Fitting an antibody Fv to a Planctomycetota clan AA aspartic protease

This site on a clan AA aspartic protease from Planctomycetota poses a mixed chemical problem. Hydrophobic side chains lie exposed on strands, next to loops carrying both acidic and basic residues. A binder has to cover the greasy surface while giving the nearby polar groups something in exchange for the water they lose.

Target sequence: MNGNVDDSNRALLEVGVRAKFRDDSASVIAWVDTAFDGHFVFSSKLIRDLELETLVETEAVLADGTKVTLETFVAYLDWFGELIPVQVVANEGKFPLLGTALLEKCKLTVDYVSKTVVVDSVG

Starting antibody: VH: EVQLVESGAEVKKPGSSVKVSCKASGYRFKYGVIHWVRQAPGQGLEWMGGIILFVDLTYYAQKFQGRVTITADESTSTAYMELSSLRSEDTAVYYCARFRLINDTPKAVWGQGTTVTVSS VL: QSALTQPASVSGSLGQSVTISCTGTSSDFGDDKYISWYQQHPGKAPNLMIYESTRASGVSNRFSGSKSGNTASLTISGLQAEDEADYYCSSDNNGYKYVFGGGTKLTVL

Folding the sequences together gives this model.
């Protein structure tokens, strides 16, 4: 899977996302965030535009270690040829984030000289 | 490729519990949904419930609510179904199954089935 | 408990076509519900044949599925002896919360 580093030095991947198993995928440009341990963070607008269904409330850890309950959504992700269910957390005005939960057993290579991003599924 | 291997046949007394295991071989265990389906002798298929591992959700058919518990252990790639307060009508073959969509092509993988016999 | 309704049995001759019906409620066939078809030979686990109108991996193009209103149909053309089996439809909610039909025994004459 190939992406690019943009002019703001964000490591970006284009991924296919859909609300329902039989829908066509929509393209989402996501910023790879190795400090985020979840799947995705999308803006509320993107969640509505994708028509994502509400999942149950989920627990999140704030920067100070406090645990809170957040509204989450389910989406289906085209990930290395398989359609997989993923969790999406709403965050107003945020650029879409892709977290380390999706990078398990992957090799992420970000080259800030060539401005390339490569994600390889290993094993 | 993913394979599902279930635990061996069991003979149980009424009122006891049974716990069937379903071991997946494969890198992507946590990406899947594991379903439990039973089939009594000479009868049709009956969905009992399932677990969506990656989003930590469990679903149960209303008929089994309160008697069935579905869990998973990611470190061993094993799903479990426990049925309590067993009755003779719980005598059945118990299957685990995983539905997949790979390059928009559907594929299902089934365990070999676990025969549970409930008799006094 | 909303089981999908299937005929108990159907029969067809070698080389002919047969159609198996599956009828449910509007909630079984709603916008977020998907209909599947399974084949089961005696003593074996079920095998996925059709998801909506798409054939599963390795399934012959003799098998096709369709849906209209609250009824789904599995059509098997060019009947062969090995098609003799039990057939189940199912409805699921976006990959979870399944319900099965009662099953149909197909006899090949």
């Amino acid at each position: 899977m190939n992406g690019n580093v943009d002019d703001s030095n964000r490591a970006l991947l284009e991924v296919g996302v859909r609300a329902k198993f039989r829908d066509d995928s929509a393209s989402v440009i996501a910023w790879v965030d190795t400090a985020f341990d979840g799947h995705f963070v999308f803006s509320s607008k993107l969640i509505r535009d994708l028509e994502l269904e509400t999942l149950v409330e989920t627990e999140a850890v704030l920067a100070d270690g406090t645990k809170v309950t957040l509204e989450t959504f389910v989406a289906y992700l085209d990930w290395f040829g398989e359609l997989i269910p993923v969790q999406v957390v709403a965050n107003e005005g945020k650029f879409p984030l892709l977290g380390t939960a999706l990078l398990e057993k992957c090799k992420l290579t970000v080259d800030y000289v060539s401005k390339t991003v490569v994600v390889d599924s290993v094993g | 490729e993913v394979q599902l291997v279930e635990s061996g046949a069991e003979v149980k007394k009424p009122g006891s519990s049974v716990k069937v295991s379903c071991k997946a071989s494969g890198y992507r265990f946590k990406y899947g949904v594991i379903h439990w389906v039973r089939q009594a002798p000479g009868q049709g298929l009956e969905w009992m419930g399932g677990i969506i591992l990656f989003v930590d959700l469990t679903y149960y058919a209303q008929k089994f609510q309160g008697r069935v518990t579905i869990t998973a252990d990611e470190s061993t790639s094993t799903a479990y179904m426990e049925l309590s307060s067993l009755r003779s009508e719980d005598t059945a073959v118990y299957y685990c199954a995983r539905f997949r969509l790979i390059n928009d092509t559907p594929k299902a993988v089934w365990g070999q089935g676990t025969t549970v016999t409930v008799s006094s | 408990q909303s089981a999908l309704t299937q005929p108990a049995s159907v029969s067809g001759s070698l080389g002919q076509s047969v159609t198996i019906s599956c009828t449910g409620t509007s909630s079984d066939f709603g916008d977020d519900k998907y209909i599947s078809w399974y084949q089961q030979h005696p003593g074996k686990a079920p095998n996925l044949m059709i998801y909506e109108s798409t054939r599963a991996s390795g399934v012959s193009n003799r098998f096709s599925g369709s849906k209209s209103g609250n009824t789904a149909s599995l059509t098997i053309s060019g009947l062969q002896a090995e098609d003799e089996a039990d057939y189940y439809c199912s409805s699921d909610n976006n990959g979870y919360k399944y319900v099965f039909g009662g099953g149909t025994k197909l006899t090949v004459l």

All structures and binding effects here come from computation, and none has been measured at the bench. H: and L: mark the antibody's heavy and light chains, and residues without a prefix belong to the target. Numbering runs sequentially along each chain and follows no antibody scheme. Each mutant is compared with the parent sequence, meaning the best design up to that point.

The first mutant combines H:F54Y and H:R100H. H:F54, in CDR-H2, rests against H39, V86 and L102, while H:R100, in CDR-H3, forms a salt bridge with E82. The pair ranks far worse. No reliable bound structure emerges, so an ill-fitting hydroxyl and a lost charge pair are only candidate explanations.

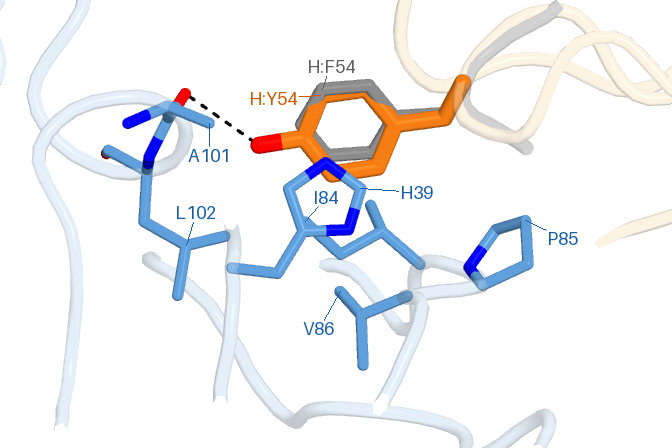
H:F54Y near H39, V86 and L102, with the old side chain gray, the new one orange and target residues blue. Dashes in these pictures mark polar contacts in a single prediction; a bond that most other predictions lack is treated as absent in the text.

On the light chain, L:D31W comes with L:N94Y. L:D31, in CDR-L1, grazes K20. L:N94, in CDR-L3, lies against K20 and Y76 and hydrogen-bonds to the backbone of A19 and F21. Predicted binding is greatly reduced, and the antibody cannot be placed with confidence. Either large ring could be responsible.

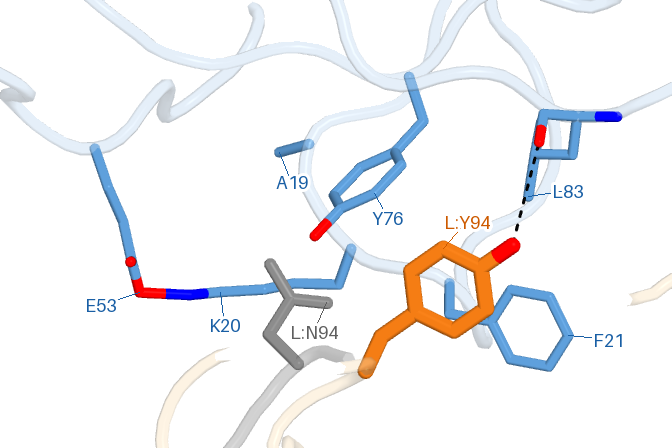
L:N94Y beside A19, K20, F21 and Y76.

L:N94V alters the same backbone-bonding asparagine by itself. It is computed to be strongly unfavorable. The resulting geometry is uncertain, but a valine side chain cannot make hydrogen bonds, which suggests that the amide matters.

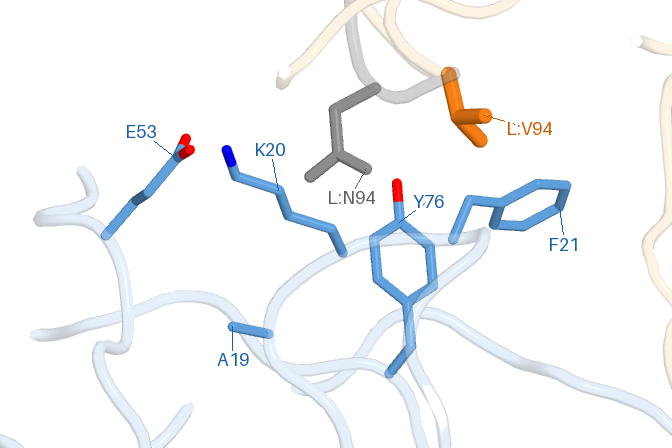
L:N94V overlaid on the parent's pose, near A19, F21 and Y76.

L:Y96R replaces a CDR-L3 tyrosine that only brushes E53. This mutant ranks far better and becomes the parent sequence. The arginine forms a salt bridge with E53 and a hydrogen bond to Y76, so the gain probably comes from a long cationic side chain reaching a previously unpaired acid. Elsewhere, L:D31 pairs with K20.

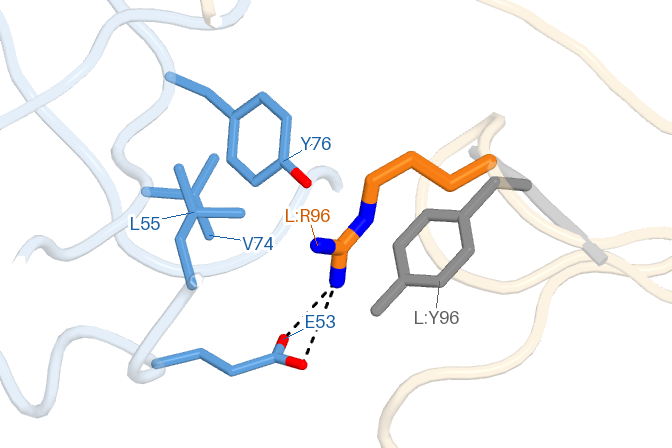
L:Y96R with E53, L55, V74 and Y76.

H:Y31W and H:I52M change a CDR-H1 residue touching I84 and a CDR-H2 residue touching P85. Together they are predicted to stabilize the complex, and both are carried forward. The tryptophan spans W79 and I84, the methionine stays on P85, and H:R28 trades a salt bridge with E82 for hydrogen bonds to S121 and the E104 backbone. Fuller hydrophobic coverage is a plausible cause, though the credit cannot be divided.

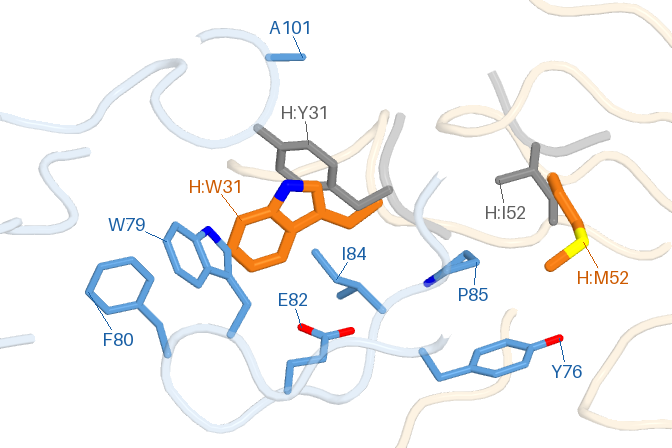
H:Y31W and H:I52M around W79, I84 and P85.

H:R28I replaces that CDR-H1 arginine, which leans on K105 as well as bonding to E104 and S121. Predicted binding is essentially unchanged, and the parent sequence stays. Isoleucine keeps only the K105 contact, so the hydrogen bonds may be worth little more than those the same groups make with water.

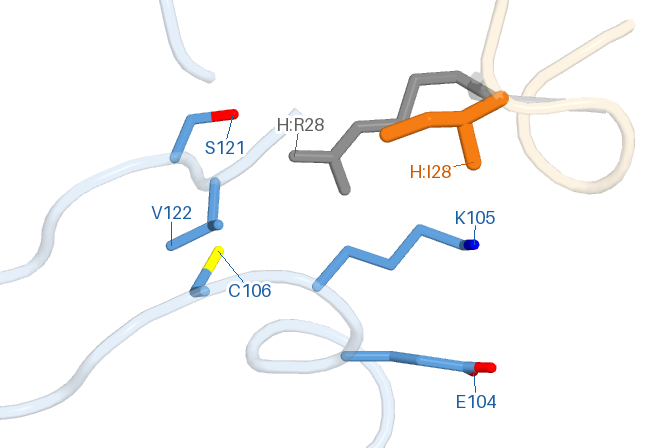
H:R28I beside E104, K105 and S121.

H:I102Q is paired with L:N94Y. H:I102, in CDR-H3, lies against E82, and L:N94 sits among K20, F21 and Y76, bonded to the F21 backbone. The combination is predicted to destabilize the complex severely. The glutamine just skims G81, while the tyrosine keeps K20 and Y76 but loses F21. That loss fits the L:N94V result, although the heavy-chain change may add to the damage.

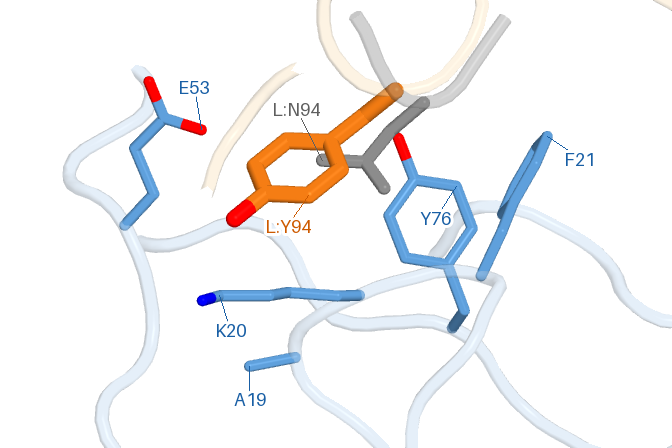
L:N94Y among K20, F21, E53 and Y76.

H:W31H and H:V55D replace the tryptophan covering W79 and I84 and a CDR-H2 valine touching P85, V86 and Q87. The mutant ranks about the same and is not kept. Histidine retains I84 alone, and aspartate makes only glancing contact with L55 and Q87. Salt bridges also shift, with L:D31 gaining K20 and H:K30 losing E104. The contacts do not clearly explain why the thinner packing is tolerated.

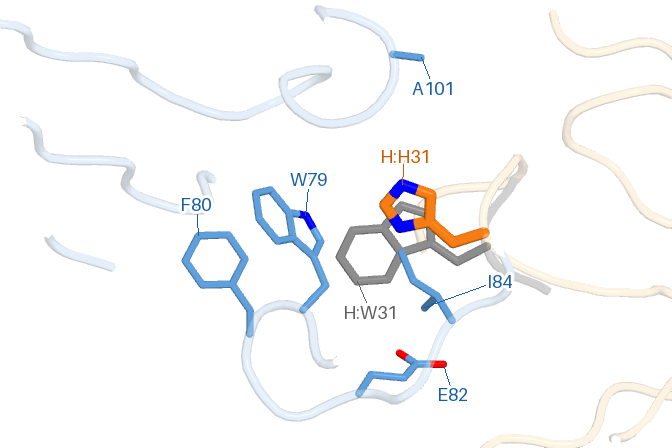
H:W31H near W79, F80 and I84.

H:L101V arrives with L:K33F. H:L101, in CDR-H3, touches F21 and L83 and pairs backbone to backbone with L83, whereas L:K33, in CDR-L1, has no consistent partner. The result is computed to be about neutral, and neither change is adopted. Valine loses F21 but still holds L83, and L:F33 bonds to R22 through its backbone. The surviving main-chain pairing may make the shorter side chain acceptable.

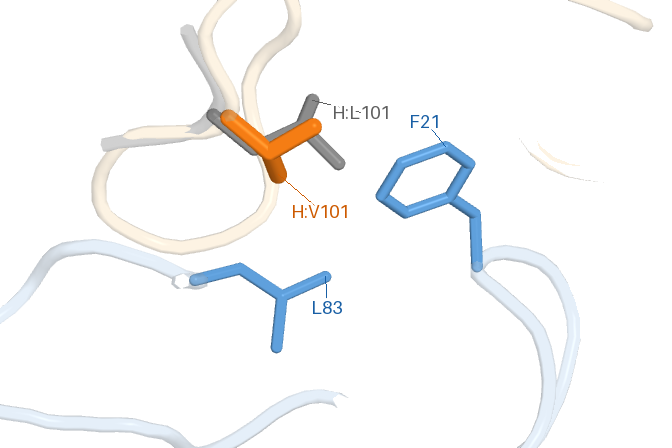
H:L101V with F21 and L83.

H:V55W puts a much larger residue in place of the valine next to P85, V86 and Q87. The ranking hardly moves, so valine stays. The indole reaches L55, V74, V86 and Q87, but neighboring H:F54 slips off I84 and V86. New packing here may simply be offset by rearrangement nearby.

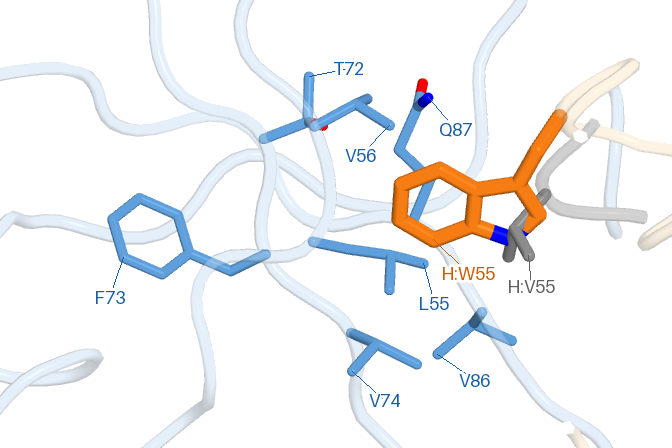
H:V55W beside L55, V74, V86 and Q87.

H:R28I now joins L:N94L, replacing side chains that bond to the backbone of E104 and F21, respectively. Predicted binding is sharply reduced. Isoleucine again touches K105, and leucine contacts K20, F21 and Y76 without hydrogen bonding. Because H:R28I alone is neutral, L:N94L is the likely cause. Leucine is close to asparagine in size, so filling this space is apparently not enough.

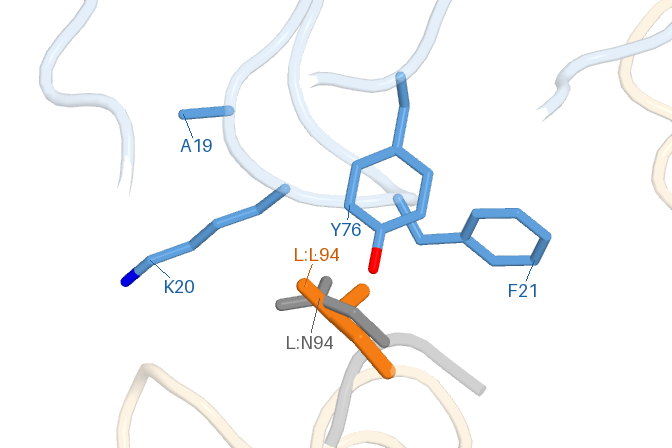
L:N94L with A19, K20, F21 and Y76.

Another mutant combines H:F54Y and H:L101V. In the parent sequence, the phenylalanine nestles among H39, I84, V86 and L102, and the leucine meets F21 and L83. This one ranks far worse. Tyrosine keeps those ring contacts and adds a hydrogen bond to the A101 backbone, while valine loses F21 and H:R98 loses its salt bridge to E82. Suspicion falls on the cost of burying a hydroxyl, since both H:F54Y mutants fare badly, but neither isolates that change.

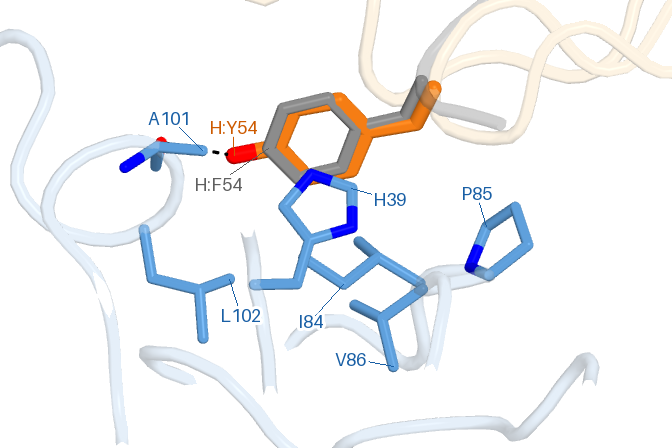
H:F54Y among H39, I84, V86, A101 and L102.

H:L101V with H:N103A shortens both the leucine on F21 and L83 and a CDR-H3 asparagine that rests on G81 and pairs with its backbone. These changes are computed to be unfavorable. Both main-chain pairings survive, and valine reaches F21 this time, but packing on G81 disappears and H:D104 ends up near the like-charged D78. The asparagine may help position the loop, though the valine could share the blame.

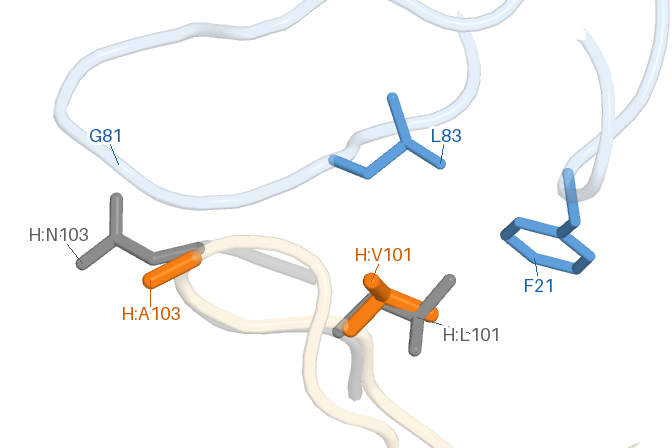
H:L101V and H:N103A alongside F21, G81 and L83.

L:N94T substitutes a small polar residue for the asparagine that touches K20, F21 and Y76 and bonds to the F21 backbone. It ranks worse. Threonine still touches F21 and Y76, but the hydrogen bonding is gone. Its polarity may explain why the penalty is milder than for valine, yet it seems to lack the amide's reach.

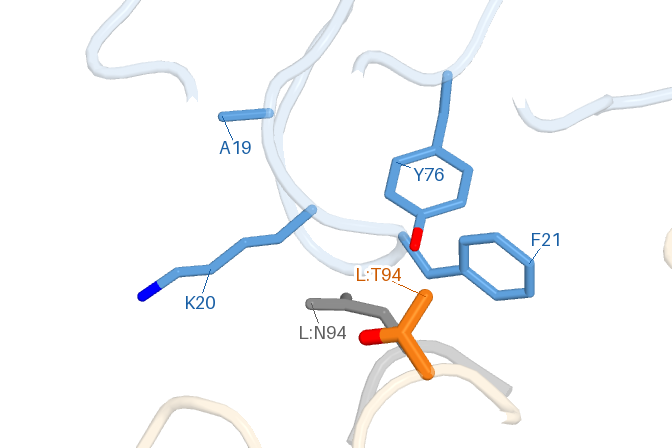
L:N94T near A19, K20, F21 and Y76.

H:V55N and L:Y34N replace the valine at P85, V86 and Q87 and a CDR-L1 tyrosine that lies against F21 and R22, bonding to the R22 backbone. Predicted binding is improved, and both changes enter the parent sequence. H:N55 only grazes L55 and Q87, and L:N34 keeps just F21. Meanwhile H:M52 moves from P85 to L55, and H:F54 exchanges I84 and L102 for P85 and Q87. The loops may settle more comfortably, but the contacts give no clear reason and single out neither change.

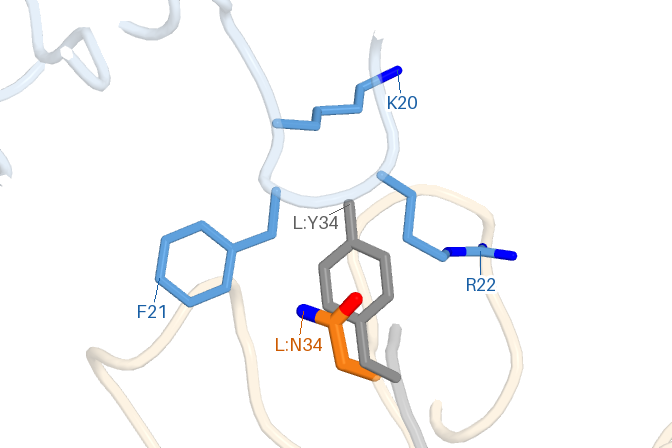
L:Y34N beside K20, F21 and R22.

H:F99M swaps a CDR-H3 ring that rests on F21 for a flexible thioether. Predicted binding is about unchanged, and phenylalanine is retained. Methionine scarcely reaches F21, which may matter little because H:L101, L:Y51 and others also cover that ring.

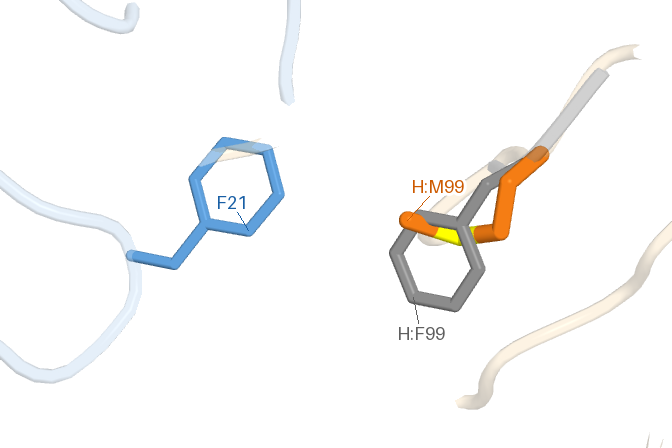
H:F99M next to F21.

H:M52V and H:N103D alter the methionine now on L55 and the asparagine paired with G81. They are predicted to destabilize the complex greatly and are dropped. There is no trustworthy bound model to inspect. Valine may be too short, or a new negative charge may be unwelcome near E82 and the antibody's own H:D104.

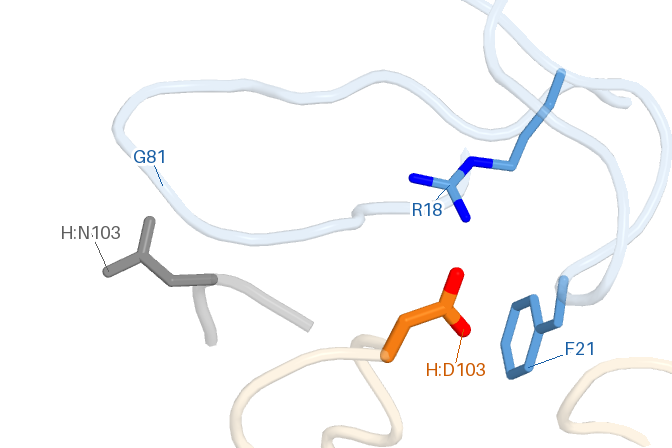
H:N103D overlaid on the parent's pose, with R18, F21 and G81.

The best design overall carries H:Y31W, H:I52M, H:V55N, L:Y34N and L:Y96R. It ranks far better than the start, and its interface is modeled with confidence.

Final sequence: VH: EVQLVESGAEVKKPGSSVKVSCKASGYRFKWGVIHWVRQAPGQGLEWMGGIMLFNDLTYYAQKFQGRVTITADESTSTAYMELSSLRSEDTAVYYCARFRLINDTPKAVWGQGTTVTVSS VL: QSALTQPASVSGSLGQSVTISCTGTSSDFGDDKNISWYQQHPGKAPNLMIYESTRASGVSNRFSGSKSGNTASLTISGLQAEDEADYYCSSDNNGRKYVFGGGTKLTVL

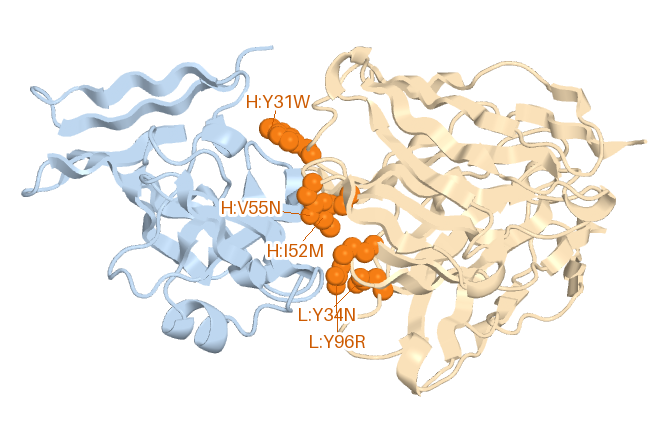
The whole final complex, with the target pale blue, the antibody pale orange and side chains that differ from the start as orange spheres.

For this target, the predictions most clearly favor precise polar partners in CDR-L3: arginine at L:96 to reach E53 and Y76, and asparagine at L:94 to bond to the F21 backbone. Over the hydrophobic surface, the favored design puts tryptophan at H:31 against W79 and I84, methionine at H:52 against L55, and phenylalanine at H:54 against H39, P85 and V86, although that evidence comes from paired changes. It also keeps H:L101 and H:N103 paired with the backbone of L83 and G81. Complementary charges surround these contacts, including H:R100 with E82, H:D104 with R18 and L:E52 with R22, none of them tested alone.

The predictions leave latitude at H:28, H:55 and H:99, where more contact does not bring a better rank. They disfavor hydrophobic, aromatic or shorter replacements for L:N94 and, less certainly, a hydroxyl on the H:54 ring or alanine or aspartate at H:103.